# Antibody Fv mutations against a bacterial PRC-barrel domain-containing protein

Target, a bacterial PRC-barrel domain-containing protein: MLDQKTRESSVIASDRVEGTNVYGANGDKIGSVKRIMIDKTSGQARDVEISVGAFLGMGGELHSLPWQKLRYDTELGGYKLDVTEDQLRKAPTYSDNDRDRQFDREYQNRVYTYYTVTPYW

Starting Fv, with each chain numbered sequentially: VH: QVQLVQSGAEVKKPGASVKVSCKAFGYTFTNHWIHWVRQAPGQGLEWVGWIDPNSGKTNYAQKFQGRVTMTRDTSISTAYMELSRLRSDDTAVYYCARQSSPGAHLDIWGQGTMVTVSS VL: DIQMTQSPSSVSASVGDRVTIACRASESIRYFLNWYQQRPGKAPQLLIYAADDLESGVPSRFSGSGSGTDFTLTINSLQPEDFATYYCQQSYDFPFTFGGGTKLEIK

In silico complex, binder last:
């Protein structure tokens, strides 16, 4: 028995967001969500870390993005990021063994500039 | 057609202020930052700052801090730059330019506004 | 602030020539290097972004190369409309900074 309001929920559990597919401008899968950085005080999602697959020639690098750049698409069942493959290759990146980079404000300033989002800090 | 159209040339005396407008056409104004860049006669390009039309947040080059104010009116897709306490060395063409998104390059430029400061 | 040094400051060339213009950053800016063309009395126009990406509508005789600190703009087979001033610009950190410009003149 399914509750109609449960199926129409505008929220998702945080553990269900990880692994969600990310699609590029052409509609092809470009990677998946790895984690979301949540503001400790406000509870707002701030940054998202995505894993980009080796199929883009990027060796499985990690990308930090402002949360505002992702749009959920119910038809695709995942998030859209309006970028080309070349734009993604030229974006700021870090390796899986340097994930603390996402706390580095100099790195994050370059990310937010690249995606044209005013930093939340 | 994507374009930025600026207000006309200004002649000012030292100590005055000038406000230059930059109207955007053909794209969603709030999706792109607007930069201001100036060029003194016969000289190179000098960055003044940017405004995010969505939030109104600004970032100014230190040289202009305290003398420049950047604003916008999203209802008419227009950015503004005001420079106060003008000096003769503020004589320049002032350009607005759109920042690409994604990317950090300036892909669309206004035609420029000549500001002449003379005593 | 990141200093951008362009060389040469001017160059004389003929239609059909190949010209290279150098740009050096005072610290690594990775790929965040853009090239602009400015014709006399006109606004700058974007040619190359991200070191080597050609802006839409820019002729293929323009190309960019380099990363880190050393960058080059190359113009193959110069055309009459290419006689202009060229600026490099870093978009790695604020303040954005420009090279001093290279004036390309007809010989």
């Amino acid at each position: 028995m399914l509750d109609q309001k449960t199926r129409e929920s505008s929220v998702i559990a945080s553990d269900r967001v990880e692994g969600t597919n990310v699609y590029g401008a052409n509609g092809d899968k470009i990677g998946s969500v790895k984690r979301i950085m949540i503001d400790k005080t406000s509870g707002q999602a701030r940054d998202v870390e995505i894993s980009v697959g080796a199929f883009l020639g990027m060796g499985g690098e990690l990308h930090s993005l402002p949360w505002q750049k992702l749009r959920y698409d119910t038809e695709l069942g995942g998030y859209k990021l309006d970028v080309t493959e070349d734009q993604l290759r030229k974006a700021p990146t870090y390796s899986d063994n340097d994930r603390d980079r996402q706390f580095d404000r100099e790195y994050q300033n370059r990310v937010y500039t690249y995606y044209t989002v005013t930093p939340y800090w | 057609q994507v374009q930025l159209v600026q207000s006309g040339a200004e002649v000012k005396k030292p100590g005055a202020s000038v406000k230059v407008s930059c109207k955007a056409f053909g794209y969603t104004f709030t999706n792109h930052w607007i930069h201001w860049v100036r060029q003194a006669p016969g000289q190179g390009l000098e960055w003044v700052g940017w405004i995010d039309p969505n939030s109104g947040k600004t970032n100014y080059a230190q040289k202009f801090q305290g003398r420049v104010t950047m604003t916008r009116d999203t209802s008419i897709s227009t950015a503004y730059m005001e420079l106060s306490r003008l000096r003769s060395d503020d004589t320049a063409v002032y350009y607005c330019a759109r920042q690409s998104s994604p990317g950090a390059h300036l892909d669309i430029w206004g035609q420029g506004t000549m500001v002449t400061v003379s005593s | 602030d990141i200093q951008m040094t362009q060389s040469p400051s001017s160059v004389s060339a003929s239609v059909g020539d190949r010209v290279t213009i150098a740009c050096r950053a005072s610290e690594s800016i990775r790929y965040f290097l853009n090239w602009y063309q400015q014709r006399p009395g006109k606004a700058p126009q974007l040619l190359i972004y991200a070191a080597d990406d050609l802006e839409s509508g820019v002729p293929s005789r323009f190309s960019g190369s380099g990363s880190g600190t050393d960058f080059t703009l190359t113009i193959n087979s110069l055309q009459p409309e290419d006689f202009a001033t060229y600026y490099c610009q870093q978009s790695y950190d604020f303040p954005f900074t420009f090279g001093g410009g290279t004036k390309l003149e007809i010989k």

Every structure and binding outcome here is a computed prediction, not a measurement.

## Heavy D52Y and K57S

Heavy D52Y with K57S, both in CDR-H2, ranks far lower than the starting design. Originally, heavy Asp52 hydrogen-bonds to target Thr118, and heavy Lys57 rests against the same residue. The mutant cannot be placed reliably, so crowding by tyrosine and loss of the lysine's support are only possible explanations.

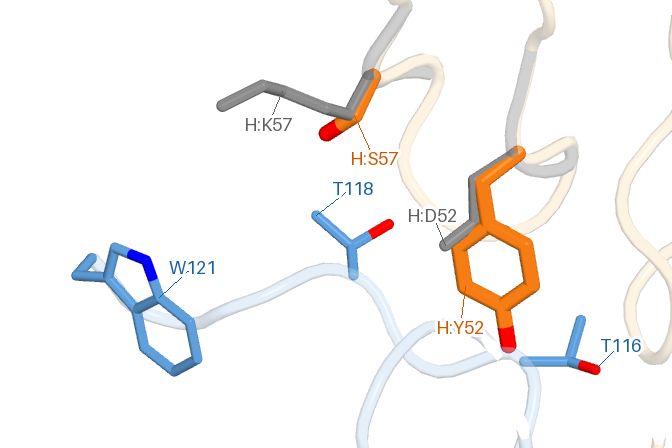
Heavy D52Y and K57S on the earlier pose near target Thr116, Thr118 and Trp121, with old side chains gray, new ones orange and target residues blue. These views use one predicted model apiece and draw its polar contacts as dashes; only those that persist from model to model count as bonds in the text.

## Heavy S100D and S101R, light F94N

Combining heavy S100D and S101R with light F94N is predicted to be strongly deleterious. In the starting design, both CDR-H3 serines hydrogen-bond to target Thr116, heavy Ser100 through its backbone, while light Phe94 covers target Thr113. No dependable complex emerges to show whether the new charges or the missing ring matter more.

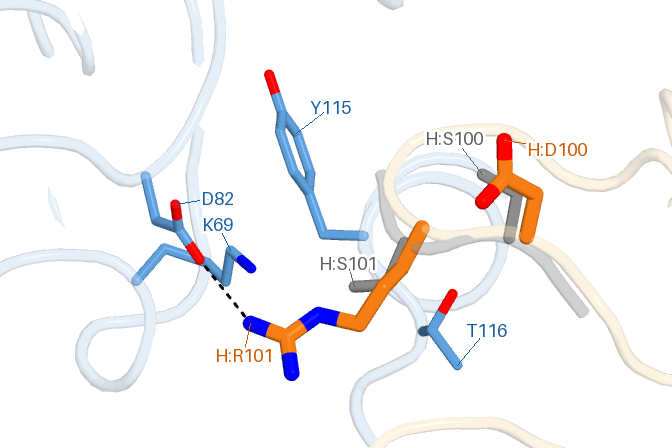
Heavy S100D and S101R with target Lys69, Asp82, Tyr115 and Thr116.

## Heavy G103M, light Y92E

The mutant with heavy G103M and light Y92E ranks lower. Locally, both look reasonable: heavy Met103 keeps glycine's backbone bond to target Tyr114 and reaches target Gln87 and Lys90, while light Glu92 adds a salt bridge to target Arg110. However, heavy Ser55 and Ser101 lose their hydrogen bonds to target Thr118 and Thr116, respectively, which may outweigh the gains.

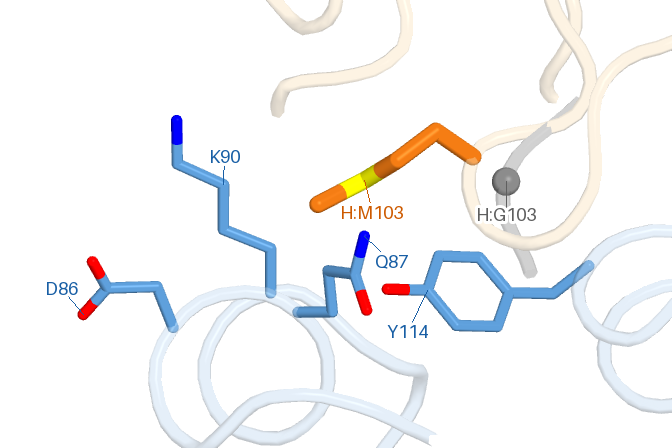
Heavy G103M with target Asp86, Gln87, Lys90 and Tyr114.

## Heavy S55T and A104S, light Y31R

Heavy S55T and A104S plus light Y31R rank far lower. Beforehand, heavy Ser55 bonds to target Thr118, heavy Ala104 grazes target Thr113, and light Tyr31 lies against target Lys90. Arginine could repel that lysine, but the mutant's placement is too uncertain to assign a cause.

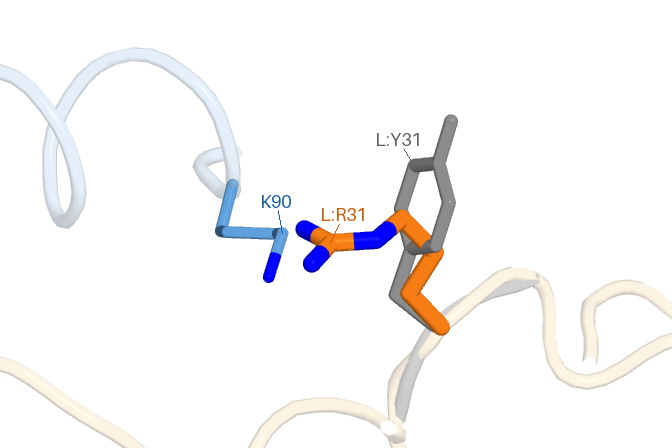
Light Y31R overlaid on the earlier pose, with target Lys90.

## Heavy N31D and S100A

Heavy N31D with S100A is predicted to be beneficial, and this mutant becomes the running best. Heavy residue 31, in CDR-H1, remains at the fringe of target Thr116, and heavy Ala100 keeps the backbone bond to that threonine, which needs no serine hydroxyl. Heavy Pro102 loses contact with target Val83. These contacts do not explain the gain.

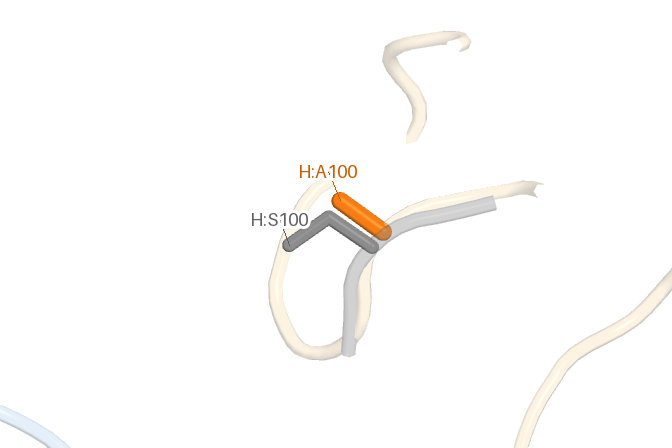
Heavy S100A, with no target residue near enough to draw.

## Heavy W33I and A100H, light D93Q

With heavy W33I and A100H and light D93Q, the design ranks far below the running best. Heavy Trp33 ordinarily spans target Thr113, Thr116 and Val117, heavy Ala100 bonds through its backbone, and light Asp93 pairs with target Arg110. Losing the broad indole or adding histidine's bulk could be costly, but there is no trustworthy pose to check.

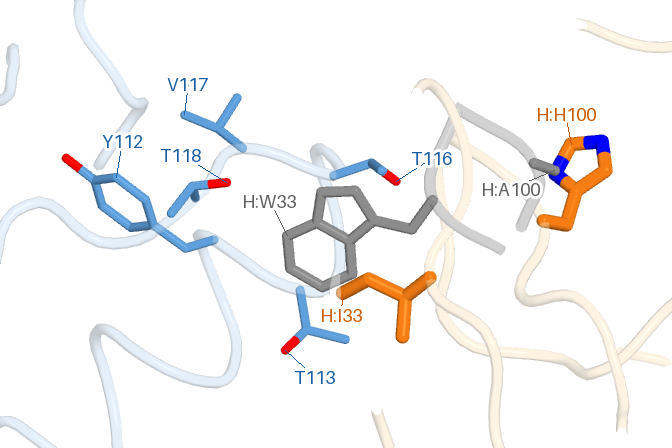
Heavy W33I and A100H with target Tyr112, Thr113, Thr116, Val117 and Thr118.

## Heavy S55F

On its own, heavy S55F is predicted to be neutral and is not kept. The serine's hydrogen bond to target Thr118 gives way to a glancing contact from the ring, suggesting that this CDR-H2 bond is dispensable.

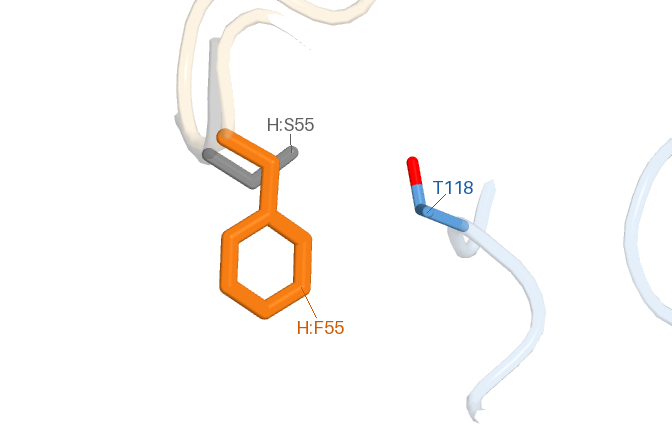
Heavy S55F beside target Thr118.

## Heavy P102L

Heavy P102L ranks higher and joins the running best. Leucine meets target Gln87, Tyr114 and Tyr115 as proline does, but its surroundings adjust. Heavy Ser101 now bonds to target Thr116 through its backbone, replacing its earlier contacts there. Heavy Ala104 settles against target Thr113, and heavy Trp33 gains a hydrogen bond to target Thr118. Removing proline's ring constraint may let CDR-H3 seat better.

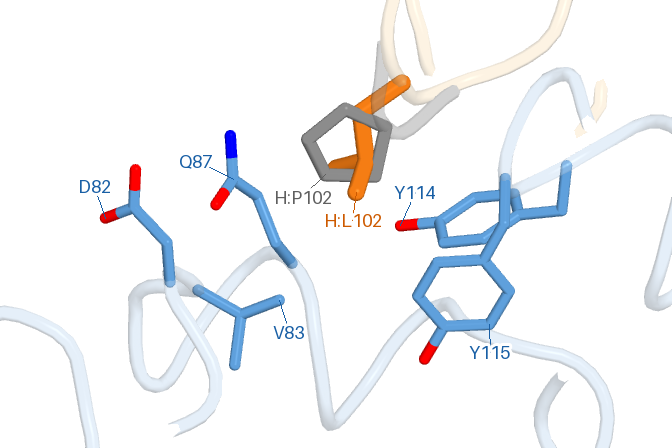
Heavy P102L with target Asp82, Val83, Gln87, Tyr114 and Tyr115.

## Heavy D31N and L102P

The double reversion, heavy D31N and L102P, is predicted to be strongly deleterious. Both positions keep their target partners, but the adjustments at heavy Trp33, Ser101 and Ala104 are undone. The drop exceeds the gain from leucine alone, hinting that heavy Asp31 also contributes despite its marginal contact.

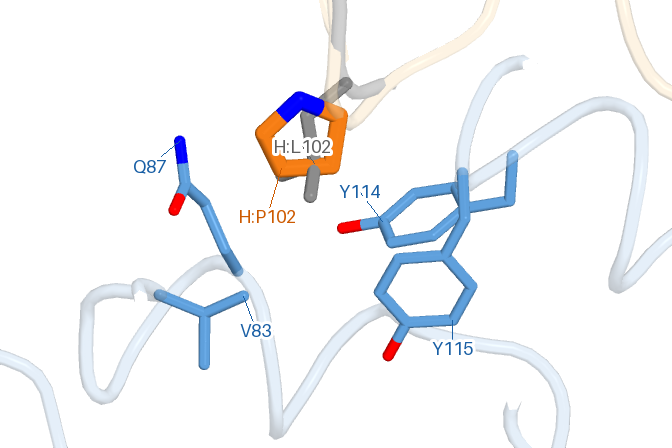
Heavy L102P with target Val83, Gln87, Tyr114 and Tyr115.

## Light D93N

Light D93N, in CDR-L3, ranks about level with the running best, which stays unchanged. The salt bridge to target Arg110 is exchanged for hydrogen bonds to target Glu106 and Arg110. An amide both donates and accepts, which may compensate for the lost charge.

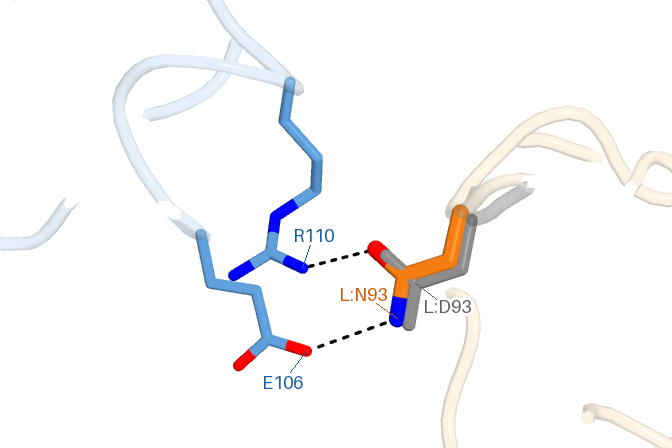
Light D93N with target Glu106 and Arg110.

## Heavy A100N, light Y31E and D52N

Heavy A100N together with light Y31E and D52N ranks far lower. Heavy Asn100 retains the backbone bond to target Thr116, although heavy Trp33 loses its bond to target Thr118. At target Lys90, light Glu31 gives up most of the tyrosine's contact, and light Asn52 reduces a salt bridge to a hydrogen bond. A looser hold on this lysine plausibly contributes.

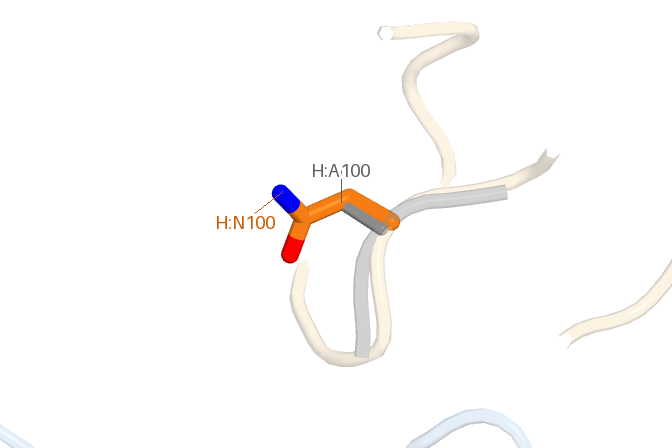
Heavy A100N, with no target residue within drawing range.

## Light Y31D, Y92D and F94N

Replacing aromatics through light Y31D, Y92D and F94N is predicted to be strongly deleterious. Light Asp92 gains a salt bridge to target Arg110, but light Asp31 scarcely reaches target Lys90. Light Asn94 lets go of target Thr113, which light Phe96 now touches. Hydrogen bonds from heavy Trp33 and light Arg30 also disappear. The new charge pair apparently cannot repay these losses.

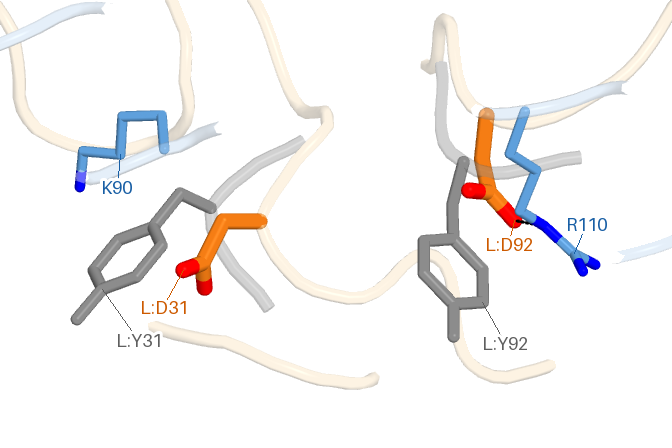
Light Y31D and Y92D with target Lys90 and Arg110.

## Heavy A100S, light A50Q and Y92L

The predicted effect of heavy A100S with light A50Q and Y92L is neutral, and none is carried forward. Heavy Ser100 and light Gln50 preserve the backbone bonds to target Thr116 and Lys90, respectively. Light Leu92 lies against target Arg110 as tyrosine does, so a nonaromatic hydrophobic side chain seems adequate there.

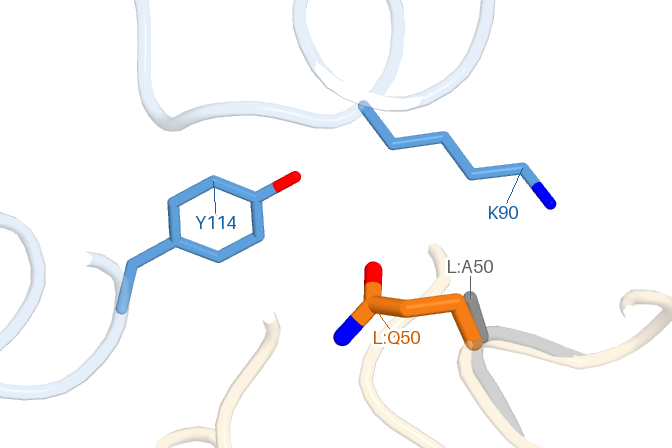
Light A50Q with target Lys90 and Tyr114.

## Light R30K and Y31E

The CDR-L1 pair light R30K and Y31E ranks lower. Light Arg30 hydrogen-bonds to the backbone of target Ala91, whereas the shorter lysine only brushes target Thr93. Light Glu31 makes no lasting contact, despite being opposite in charge to target Lys90, and heavy Trp33 loses its bond to target Thr118. Either mutation could be responsible.

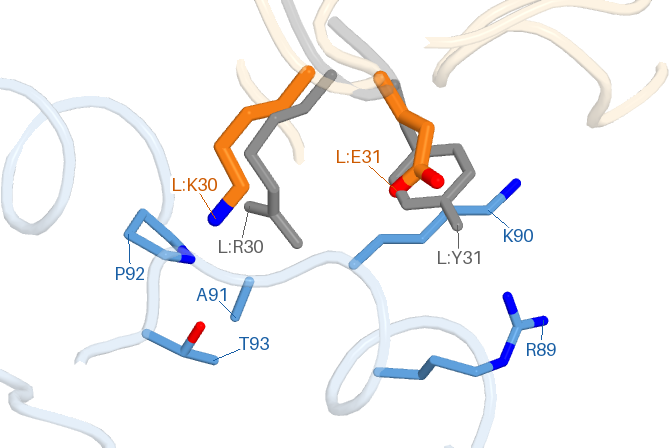
Light R30K and Y31E with target Arg89, Lys90, Ala91, Pro92 and Thr93.

## Heavy D52E, light D93N and F96W

Heavy D52E with light D93N and F96W ranks higher and becomes the running best. Heavy Glu52 maintains aspartate's contacts with target Thr118, while light Asn93 trades the salt bridge for a hydrogen bond to target Arg110 and touches target Glu106. The larger light Trp96 reaches target Thr113, where phenylalanine makes no steady contact.

Heavy Trp33 gains target Pro119 but loses its bond to target Thr118, light Phe32 gains target Arg110, and heavy Ala104 leaves target Thr113. Since light D93N alone is neutral, the other mutations probably matter, though neither is isolated.

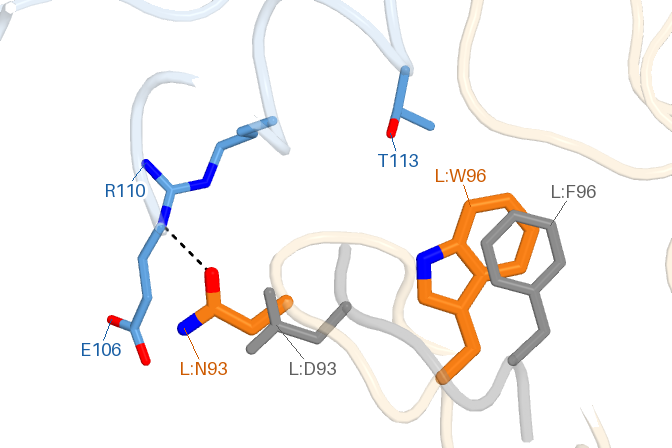
Light D93N and F96W with target Glu106, Arg110 and Thr113.

## Heavy N31D, D52E, S100A and P102L, light D93N and F96W

These mutations make up the overall best design, which ranks far higher than the start and has a confidently predicted interface.

Final sequences: VH: QVQLVQSGAEVKKPGASVKVSCKAFGYTFTDHWIHWVRQAPGQGLEWVGWIEPNSGKTNYAQKFQGRVTMTRDTSISTAYMELSRLRSDDTAVYYCARQASLGAHLDIWGQGTMVTVSS VL: DIQMTQSPSSVSASVGDRVTIACRASESIRYFLNWYQQRPGKAPQLLIYAADDLESGVPSRFSGSGSGTDFTLTINSLQPEDFATYYCQQSYNFPWTFGGGTKLEIK

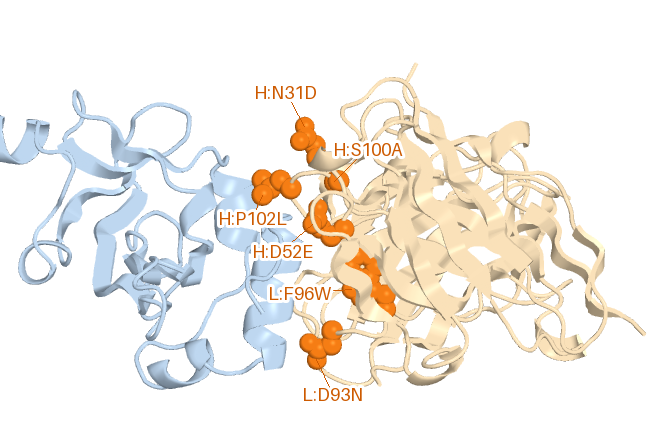
The final complex, with the target pale blue, the binder pale orange and side chains that differ from the start as orange spheres.

## What the predictions favor

Along target residues 113 to 119, the predictions favor broad aromatics and backbone hydrogen bonds. Heavy Trp33 and light Phe94 and Trp96 gather around target Thr113, CDR-H3 bonds to target Thr113, Tyr114 and Thr116, and an acid at heavy 52 engages target Thr118. They also favor leucine over proline at heavy 102, a small residue at heavy 100 and, tentatively, aspartate at heavy 31.

Around target Lys90, the favored arrangement is light Tyr31 for packing, light Asp52 and Asp53 for salt bridges, and light Arg30 for the nearby target backbone. Target Arg110 accepts tyrosine or leucine at light 92, and aspartate or asparagine at light 93.

The predictions argue against charges at light 31, acids at light 92, larger residues at heavy 100, and removing the rings at heavy 33 or light 94. Each appears only alongside other mutations, so these cautions are inferences. A new salt bridge is best judged together with the packing and hydrogen bonds lost elsewhere.